Biochemist: An arginine sits among acidic and hydrophobic neighbours on a helix of our target, a bacterial ABM domain-containing protein. The binder is a nanobody, numbered sequentially rather than by an antibody scheme.

Target: MFVAVYWWRVHPGKEDQFRAAWRRGTELITRIYGSLGSRLHRAADGRFVGIAEWPDEETWQHAMDAKMAYDEPETRAAFVDAIADAPHDPLLTLTVTDDLLLRTLDVADEDLGRM

Starting nanobody: EVQLVESGGGVVQPGGSLRLSCAASGFTHDVGMMYWYRQAAGIERELIASITFHGGTDYVDSVKGRFTISRDNSENTMYLQMNSLRAEDTGLYYCARESDDGTSFLFLRREDNLYWGQGTLVTVSS

Predicted complex (target, then binder):
């Protein structure tokens, strides 16, 4: 599993606009390029931080070579309008070596058919 | 075909004003981010102002308070109102716009991902 980490600083008062555009763009990226999804965070210094999971580095690199582009220009326009500052490259790229996260959703699906 | 056509350049005295225009056509959508760049002789092209479709603007410090970027989305046209012009404002002014498909969802602009006009010359001299 490959992980990419990104950050954004958002204009005061445009946080909801940013989050809406981020959610829609993330849904499109998952569908188009095959990411395993992303989680959005607020950092203590006020930045938003996205942590995206990918099947492998090659799948992520293909999406990066395509610039994470998608055919919804209004979503892109709303996204960039909300951003005060962002990097040109990911903050971090990571390869998972050991995964000890607890996932309760998969365990709940094993339940006995109490419906 | 994609076109960016600048107009409004000319010769003006120090302290004078000019208004530049950039008409965009041929793009698959009209919501792209747009920019003004300038290039003085012997210097690299520099970004001076940017505007989003929603009207968010940014300026380099040397033009803040003197230059105003604006856009008319119904005409797909961007403007640069230049006031209090100085000799150092002399140069070739370029309109630029993000590409239809090449702008990353995750990142801001990159120069290698812009469409460019041919430029309009502004000369500030007495």
């Amino acid at each position: 599993m490959f992980v990419a980490v990104y950050w954004w600083r958002v204009h005061p008062g445009k946080e909801d606009q940013f989050r809406a555009a981020w959610r829609r763009g993330t849904e499109l990226i998952t569908r188009i390029y095959g990411s395993l999804g992303s989680r959005l965070h607020r950092a203590a210094d006020g930045r938003f931080v996205g942590i995206a999971e990918w099947p492998d580095e090659e799948t992520w690199q293909h999406a990066m070579d395509a610039k994470m582009a998608y055919d919804e220009p209004e979503t892109r326009a709303a996204f960039v309008d909300a951003i005060a500052d962002a990097p040109h490259d990911p903050l971090l790229t990571l390869t998972v070596t050991d995964d000890l996260l607890l996932r309760t959703l998969d365990v709940a699906d094993e339940d006995l058919g109490r419906m | 075909e994609v076109q960016l056509v600048e107009s409004g350049g000319g010769v003006v005295q120090p302290g004078g004003s000019l208004r530049l225009s950039c008409a965009a056509s041929g793009f698959t959508h009209d919501v792209g981010m747009m920019y003004w760049y300038r290039q003085a002789a012997g210097i690299e092209r520099e970004l001076i102002a940017s505007i989003t479709f929603h009207g968010g603007t940014d300026y380099v410090d040397s033009v803040k308070g003197r230059f105003t970027i604006s856009r008319d989305n119904s005409e797909n046209t961007m403007y640069l109102q230049m006031n209090s012009l100085r000799a150092e404002d002399t140069g070739l002014y370029y309109c630029a716009r993000e590409s239809d498909d090449g702008t990353s969802f995750l990142f801001l602009r990159r120069e290698d991902n812009l469409y460019w006009g041919q430029g309009t010359l502004v000369t500030v001299s007495s």

Structural biologist: Every structure and outcome here is computed, and none is measured.

Biochemist: What does the nanobody mutation H29->V do in CDR1?

Structural biologist: The starting design has no reliable pose, so H29 has no assignable partners. Predicted binding is weaker with valine. The variant cannot be placed either, so contacts offer no explanation, and the start remains the working design.

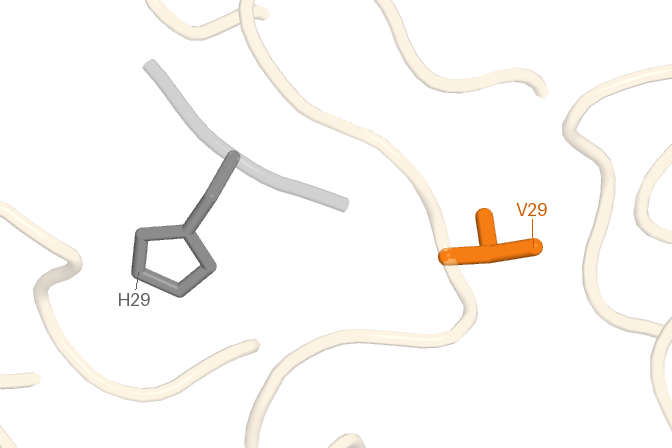
H29->V with the old binder overlaid on the new pose, the old side chain gray and the new orange; target residues, blue in close-ups, are too distant to appear. Only one of the repeated predictions is pictured each time, with dashes for its possible hydrogen bonds; the text goes by what most predictions agree on, which may be fewer bonds.

Biochemist: And G56->T, in CDR2?

Structural biologist: The glycine likewise has no known partners. Predicted binding is far stronger, and T56 enters the working design. The complex now has a confident pose, with threonine resting against the target's H11 and hydrogen bonding to its K14 and D81. A hydroxyl can both accept and donate hydrogen bonds, which probably suits this lysine and aspartate pair.

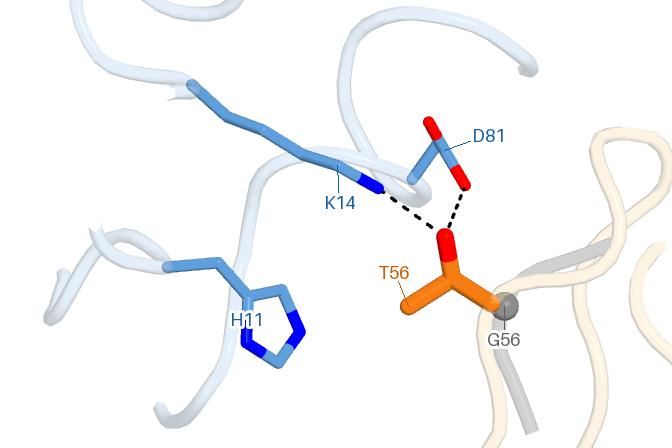
G56->T with target residues H11, K14 and D81.

Biochemist: The next round pairs H54->N in CDR2 with R110->S in CDR3.

Structural biologist: H54 lies against the target's A77 and D81. R110 contacts target H88, hydrogen bonds to its backbone and forms a salt bridge with D89. The pair weakens predicted binding and is dropped. Asparagine keeps only D81 and serine only the packing on H88, though binder T52 gains target V80. The lost salt bridge is a plausible cause, but neither mutation is tested alone.

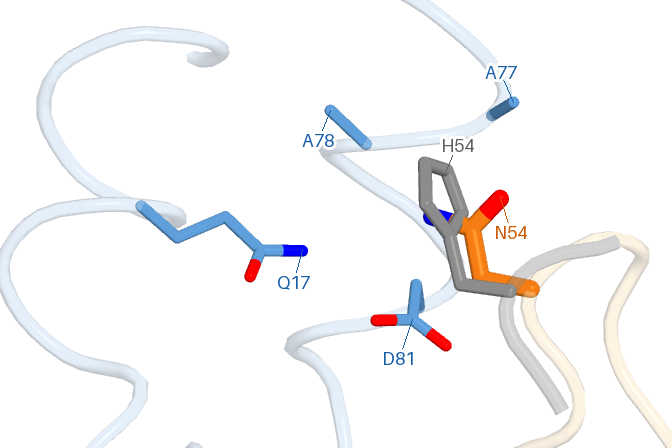
H54->N with target residues Q17, A77, A78 and D81.

Biochemist: What about G102->D in CDR3?

Structural biologist: The glycine just grazes R76, that helical arginine of the target. Predicted binding is about the same, so glycine stays. Aspartate makes a salt bridge and a backbone hydrogen bond with R76, while binder R110 loses its bond to the target's H88 backbone. The cost of stripping water from the charges may offset the gain.

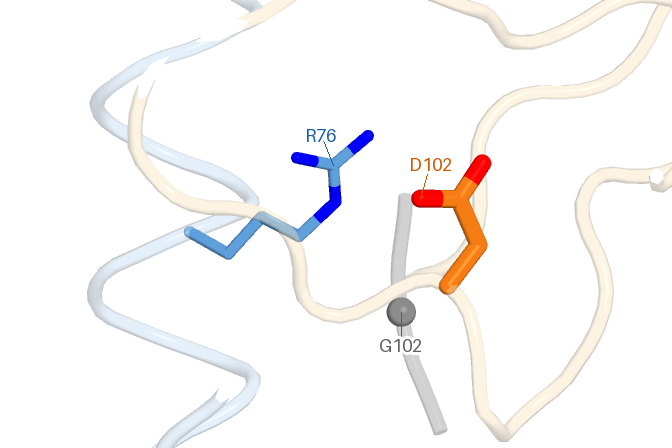
G102->D beside target R76.

Biochemist: How do T52->F in CDR2 and T103->Y in CDR3 fare together?

Structural biologist: T52 packs against and hydrogen bonds to target D81, and T103 has a backbone hydrogen bond with target R76. Predicted binding is far weaker, so both threonines stay. No dependable pose remains. The aromatic rings may be too bulky, but their effects cannot be separated.

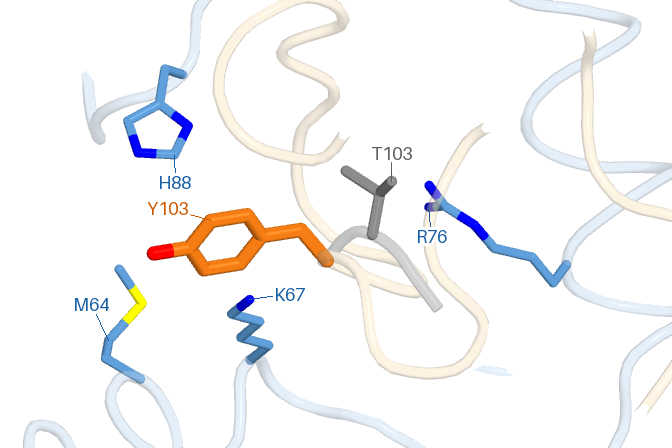
T103->Y with target residues M64, K67, R76 and H88.

Biochemist: And L106->M, further along CDR3?

Structural biologist: Leucine nestles against the target's Y6, W8 and M68, with a backbone hydrogen bond to W8. There is little change in predicted binding, and leucine is retained. Methionine keeps target Y6 but otherwise shifts to M64, H88, D89 and P90, with a backbone bond to H88, while binder F105 loses target I29. One set of contacts apparently substitutes for another.

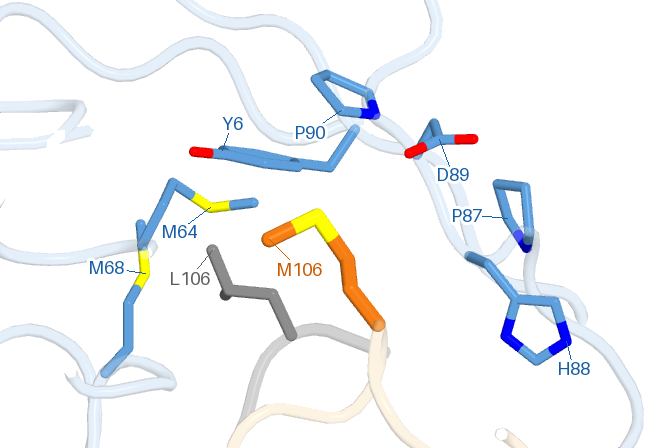
L106->M, old binder overlaid on the new pose, with target residues including Y6, M64, M68 and H88.

Biochemist: What happens next door with F105->M?

Structural biologist: The ring sits among the target's W22, G25, I29, Y70 and F79. Predicted binding holds roughly level, and F105 stays. Methionine occupies much the same pocket, trading target I29 for A21, so a flexible hydrophobic chain seems to serve too. Binder R110 again loses its hydrogen bond to target H88.

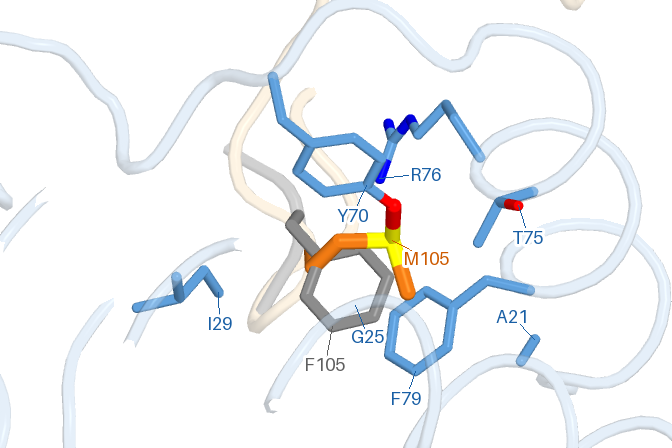
F105->M with target residues including A21, G25, I29, Y70 and F79.

Biochemist: Back in CDR1, what does V31->Y do?

Structural biologist: Valine touches P73 and A77 on the target's helix. Tyrosine makes predicted binding stronger and joins the working design. It keeps both contacts and adds packing and a hydrogen bond with target E74, while binder H54 gains target A78. Its longer reach and polar tip probably let it cover more of the helix.

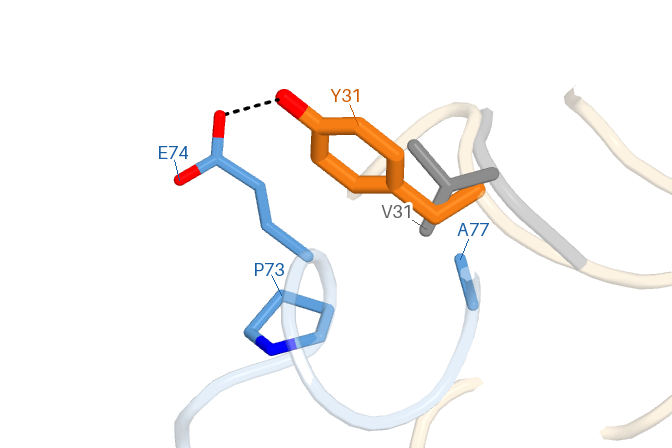
V31->Y with target residues P73, E74 and A77.

Biochemist: Then come T52->L and T56->N, both in CDR2.

Structural biologist: Both threonines hydrogen bond to target D81, and T56 also engages the target's H11 and K14. Predicted binding becomes far weaker, and the pair is set aside. The binder can no longer be placed reliably. Removing both hydroxyls around D81 may undo an anchor, though either mutation could dominate.

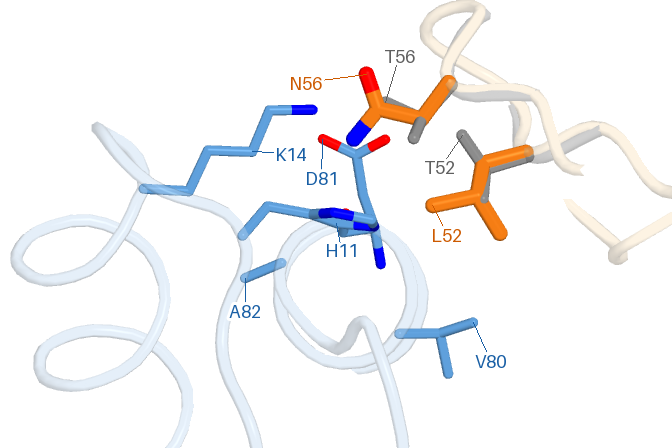
T52->L and T56->N, overlaid on the earlier design's pose, with target residues H11, K14, V80, D81 and A82.

Biochemist: What about N113->K in CDR3?

Structural biologist: Asparagine hydrogen bonds to the target's K67. With lysine, predicted binding is weaker, so the working design stands. K113 finds no lasting partner, and binder R109 loses its backbone bond to target H88. Repulsion between the two lysines is a likely reason.

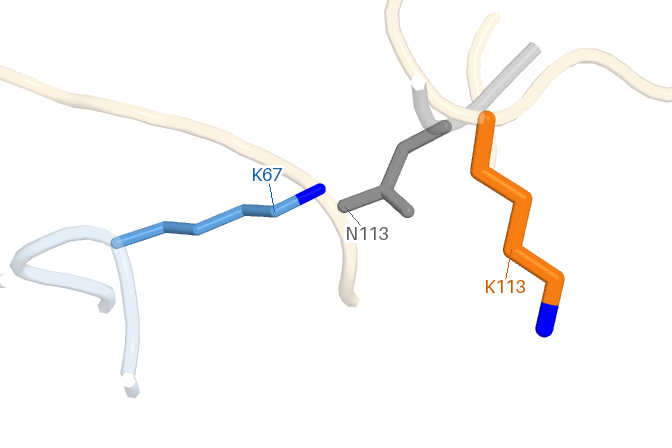
N113->K beside target K67.

Biochemist: And T103->V on its own?

Structural biologist: T103 has that backbone hydrogen bond with target R76. Predicted binding is essentially unchanged, and threonine stays. Valine, similar in shape, keeps the bond, suggesting the hydroxyl is dispensable. Binder R109 loses its bond to target H88 here too, so that loss alone probably does not explain the previous round.

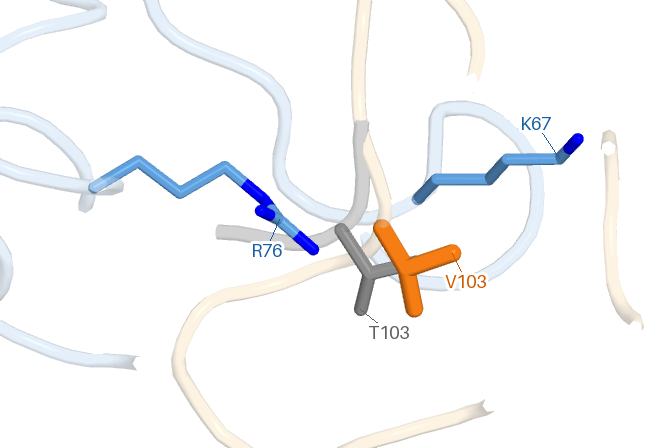
T103->V with target residues K67 and R76.

Biochemist: How does H29->F fare?

Structural biologist: In the working design, histidine leans on the target's P73. Phenylalanine gives weaker predicted binding and is not kept. It touches the same proline, so the contacts do not explain the difference.

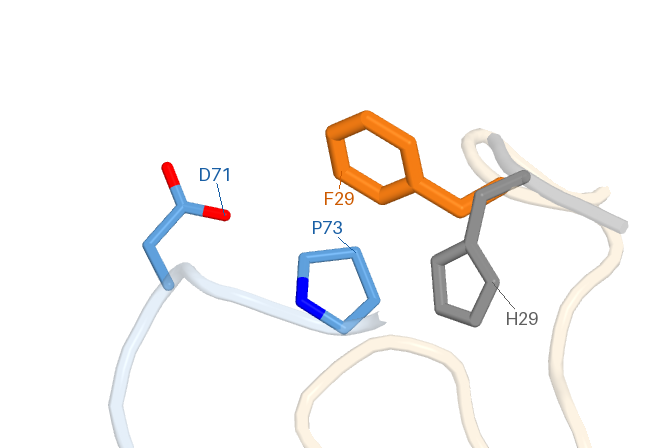
H29->F with target residues D71 and P73.

Biochemist: What of F107->W in CDR3?

Structural biologist: F107 only brushes the target's P87 and H88. Predicted binding is far weaker, so phenylalanine remains. The variant has no trustworthy pose. Such light contacts hardly account for that, though a larger ring might disturb the loop's shape.

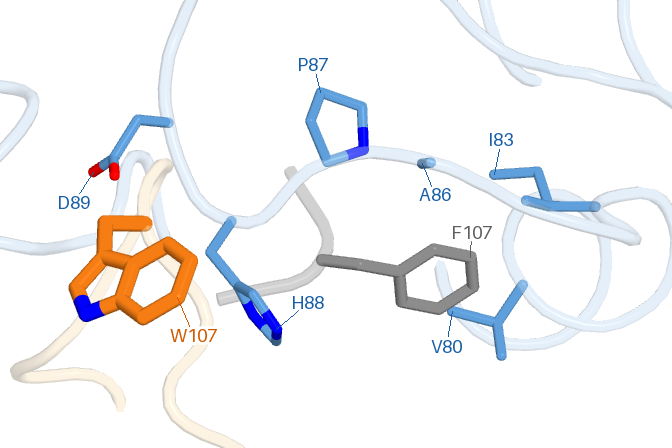
F107->W, overlaid on the earlier design's pose, with target residues including V80, I83, P87 and H88.

Biochemist: This round combines R109->A and N113->E in CDR3.

Structural biologist: R109 has its backbone bond with target H88, and N113 its hydrogen bond with target K67. Predicted binding comes out stronger, and both mutations are carried forward. E113 forms a salt bridge with K67, while A109 skims the target's R76 and H88. Binder F105 gains target T75 and R76, and binder F107 adds a backbone bond to R76. Charge pairing would fit the opposite result with lysine at 113, but alanine may contribute too.

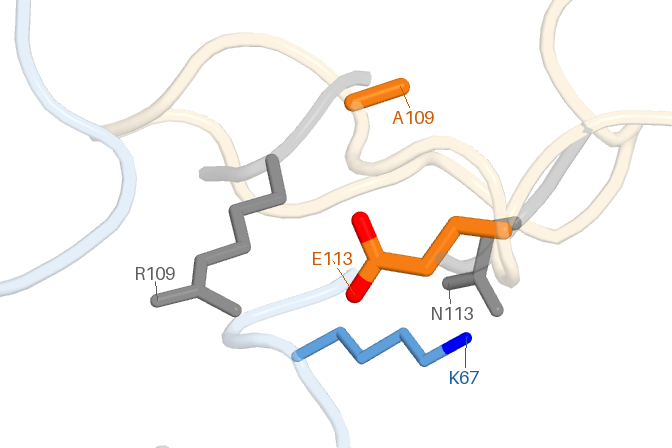
R109->A and N113->E, old binder overlaid on the new pose, with target K67.

Biochemist: And D30->N in CDR1?

Structural biologist: Aspartate has no persistent contact with the target. Predicted binding barely moves, and D30 stays. Asparagine has no steady partner either, which probably explains the indifference. Elsewhere, binder F105 trades target G25 and I29 for A69, binder L108 gains target I83, and binder S104 loses its backbone bond with target K67.

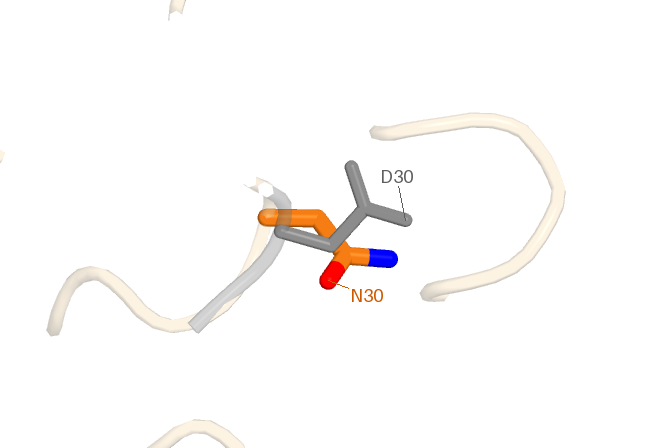
D30->N, with no target residue near enough to draw.

Biochemist: What do E98->F and A109->G do together in CDR3?

Structural biologist: E98 forms a salt bridge with target R76, and A109 lightly touches that arginine and target H88. The result is weaker predicted binding, and neither is adopted. F98 has no stable target contact, and G109 only grazes H88. Binder S104 loses its backbone bond with target K67, while binder L106 gains target I29. Losing the salt bridge may be responsible, but glycine could also loosen the loop.

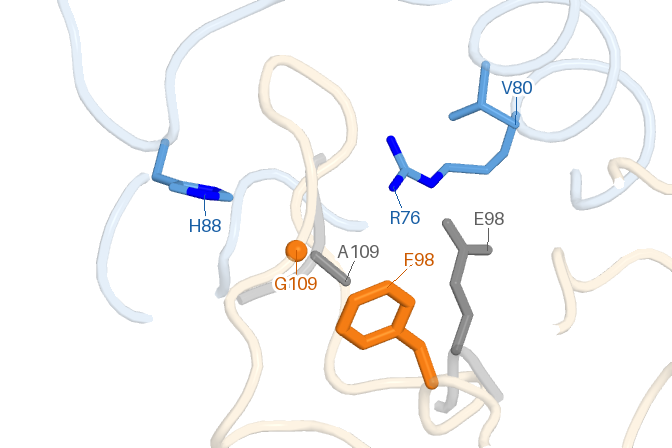
A109->G and E98->F with target residues R76, V80 and H88.

Biochemist: What about F105->W?

Structural biologist: Phenylalanine now contacts the target's W22, G25, I29, Y70, T75, R76 and F79. Predicted binding is much the same, so F105 stays. Tryptophan lies against target M68, A69, Y70, P73 and R76, with backbone bonds to K67 and R76. These contacts seem to compensate for leaving the pocket.

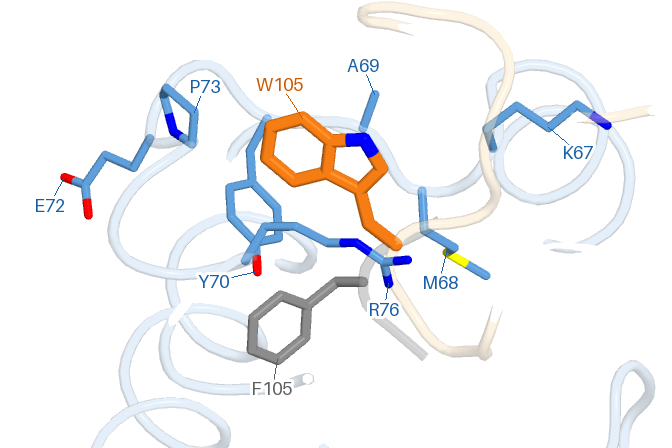
F105->W with target residues including K67, M68, Y70, P73 and R76.

Biochemist: Which design is best overall?

Structural biologist: The one carrying V31->Y, G56->T, R109->A and N113->E, whose predicted binding is far stronger than the start's.

Final nanobody: EVQLVESGGGVVQPGGSLRLSCAASGFTHDYGMMYWYRQAAGIERELIASITFHGTTDYVDSVKGRFTISRDNSENTMYLQMNSLRAEDTGLYYCARESDDGTSFLFLAREDELYWGQGTLVTVSS

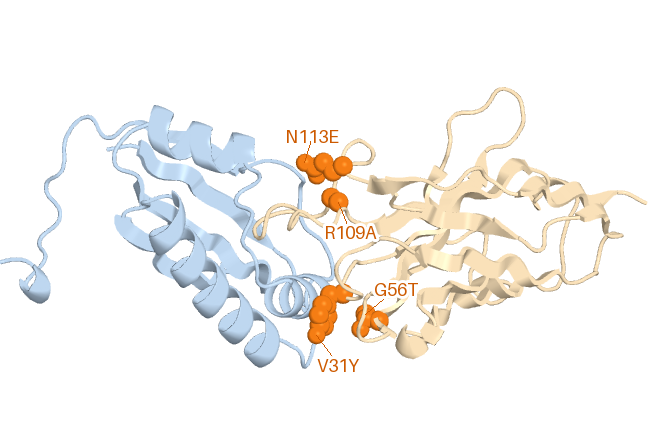
The final complex, with the target pale blue, the binder pale orange and side chains that differ from the start as orange spheres.

Biochemist: So what does this target want from a binder?

Structural biologist: The predictions favor small hydroxyl side chains at binder positions 52 and 56, around the target's D81 and K14, and tyrosine at 31 against the helix bearing P73 and A77. They also favor complementary charges, with binder E98, E113 and R110 facing target R76, K67 and D89 respectively, although that evidence comes largely from paired mutations.

Hydrophobic binder residues 105 to 108 supply much of the packing. F105 sits by the target's W22 and F79, L106 by its Y6 and W8, F107 now by its M64 and H88, and L108 by its V80. Position 105 tolerates methionine or tryptophan, and 106 methionine, without predicted gain.

In the binder, the predictions argue against tryptophan at 107, lysine at 113, valine or phenylalanine in place of H29, and replacing T52 together with T56 or T103 by larger residues.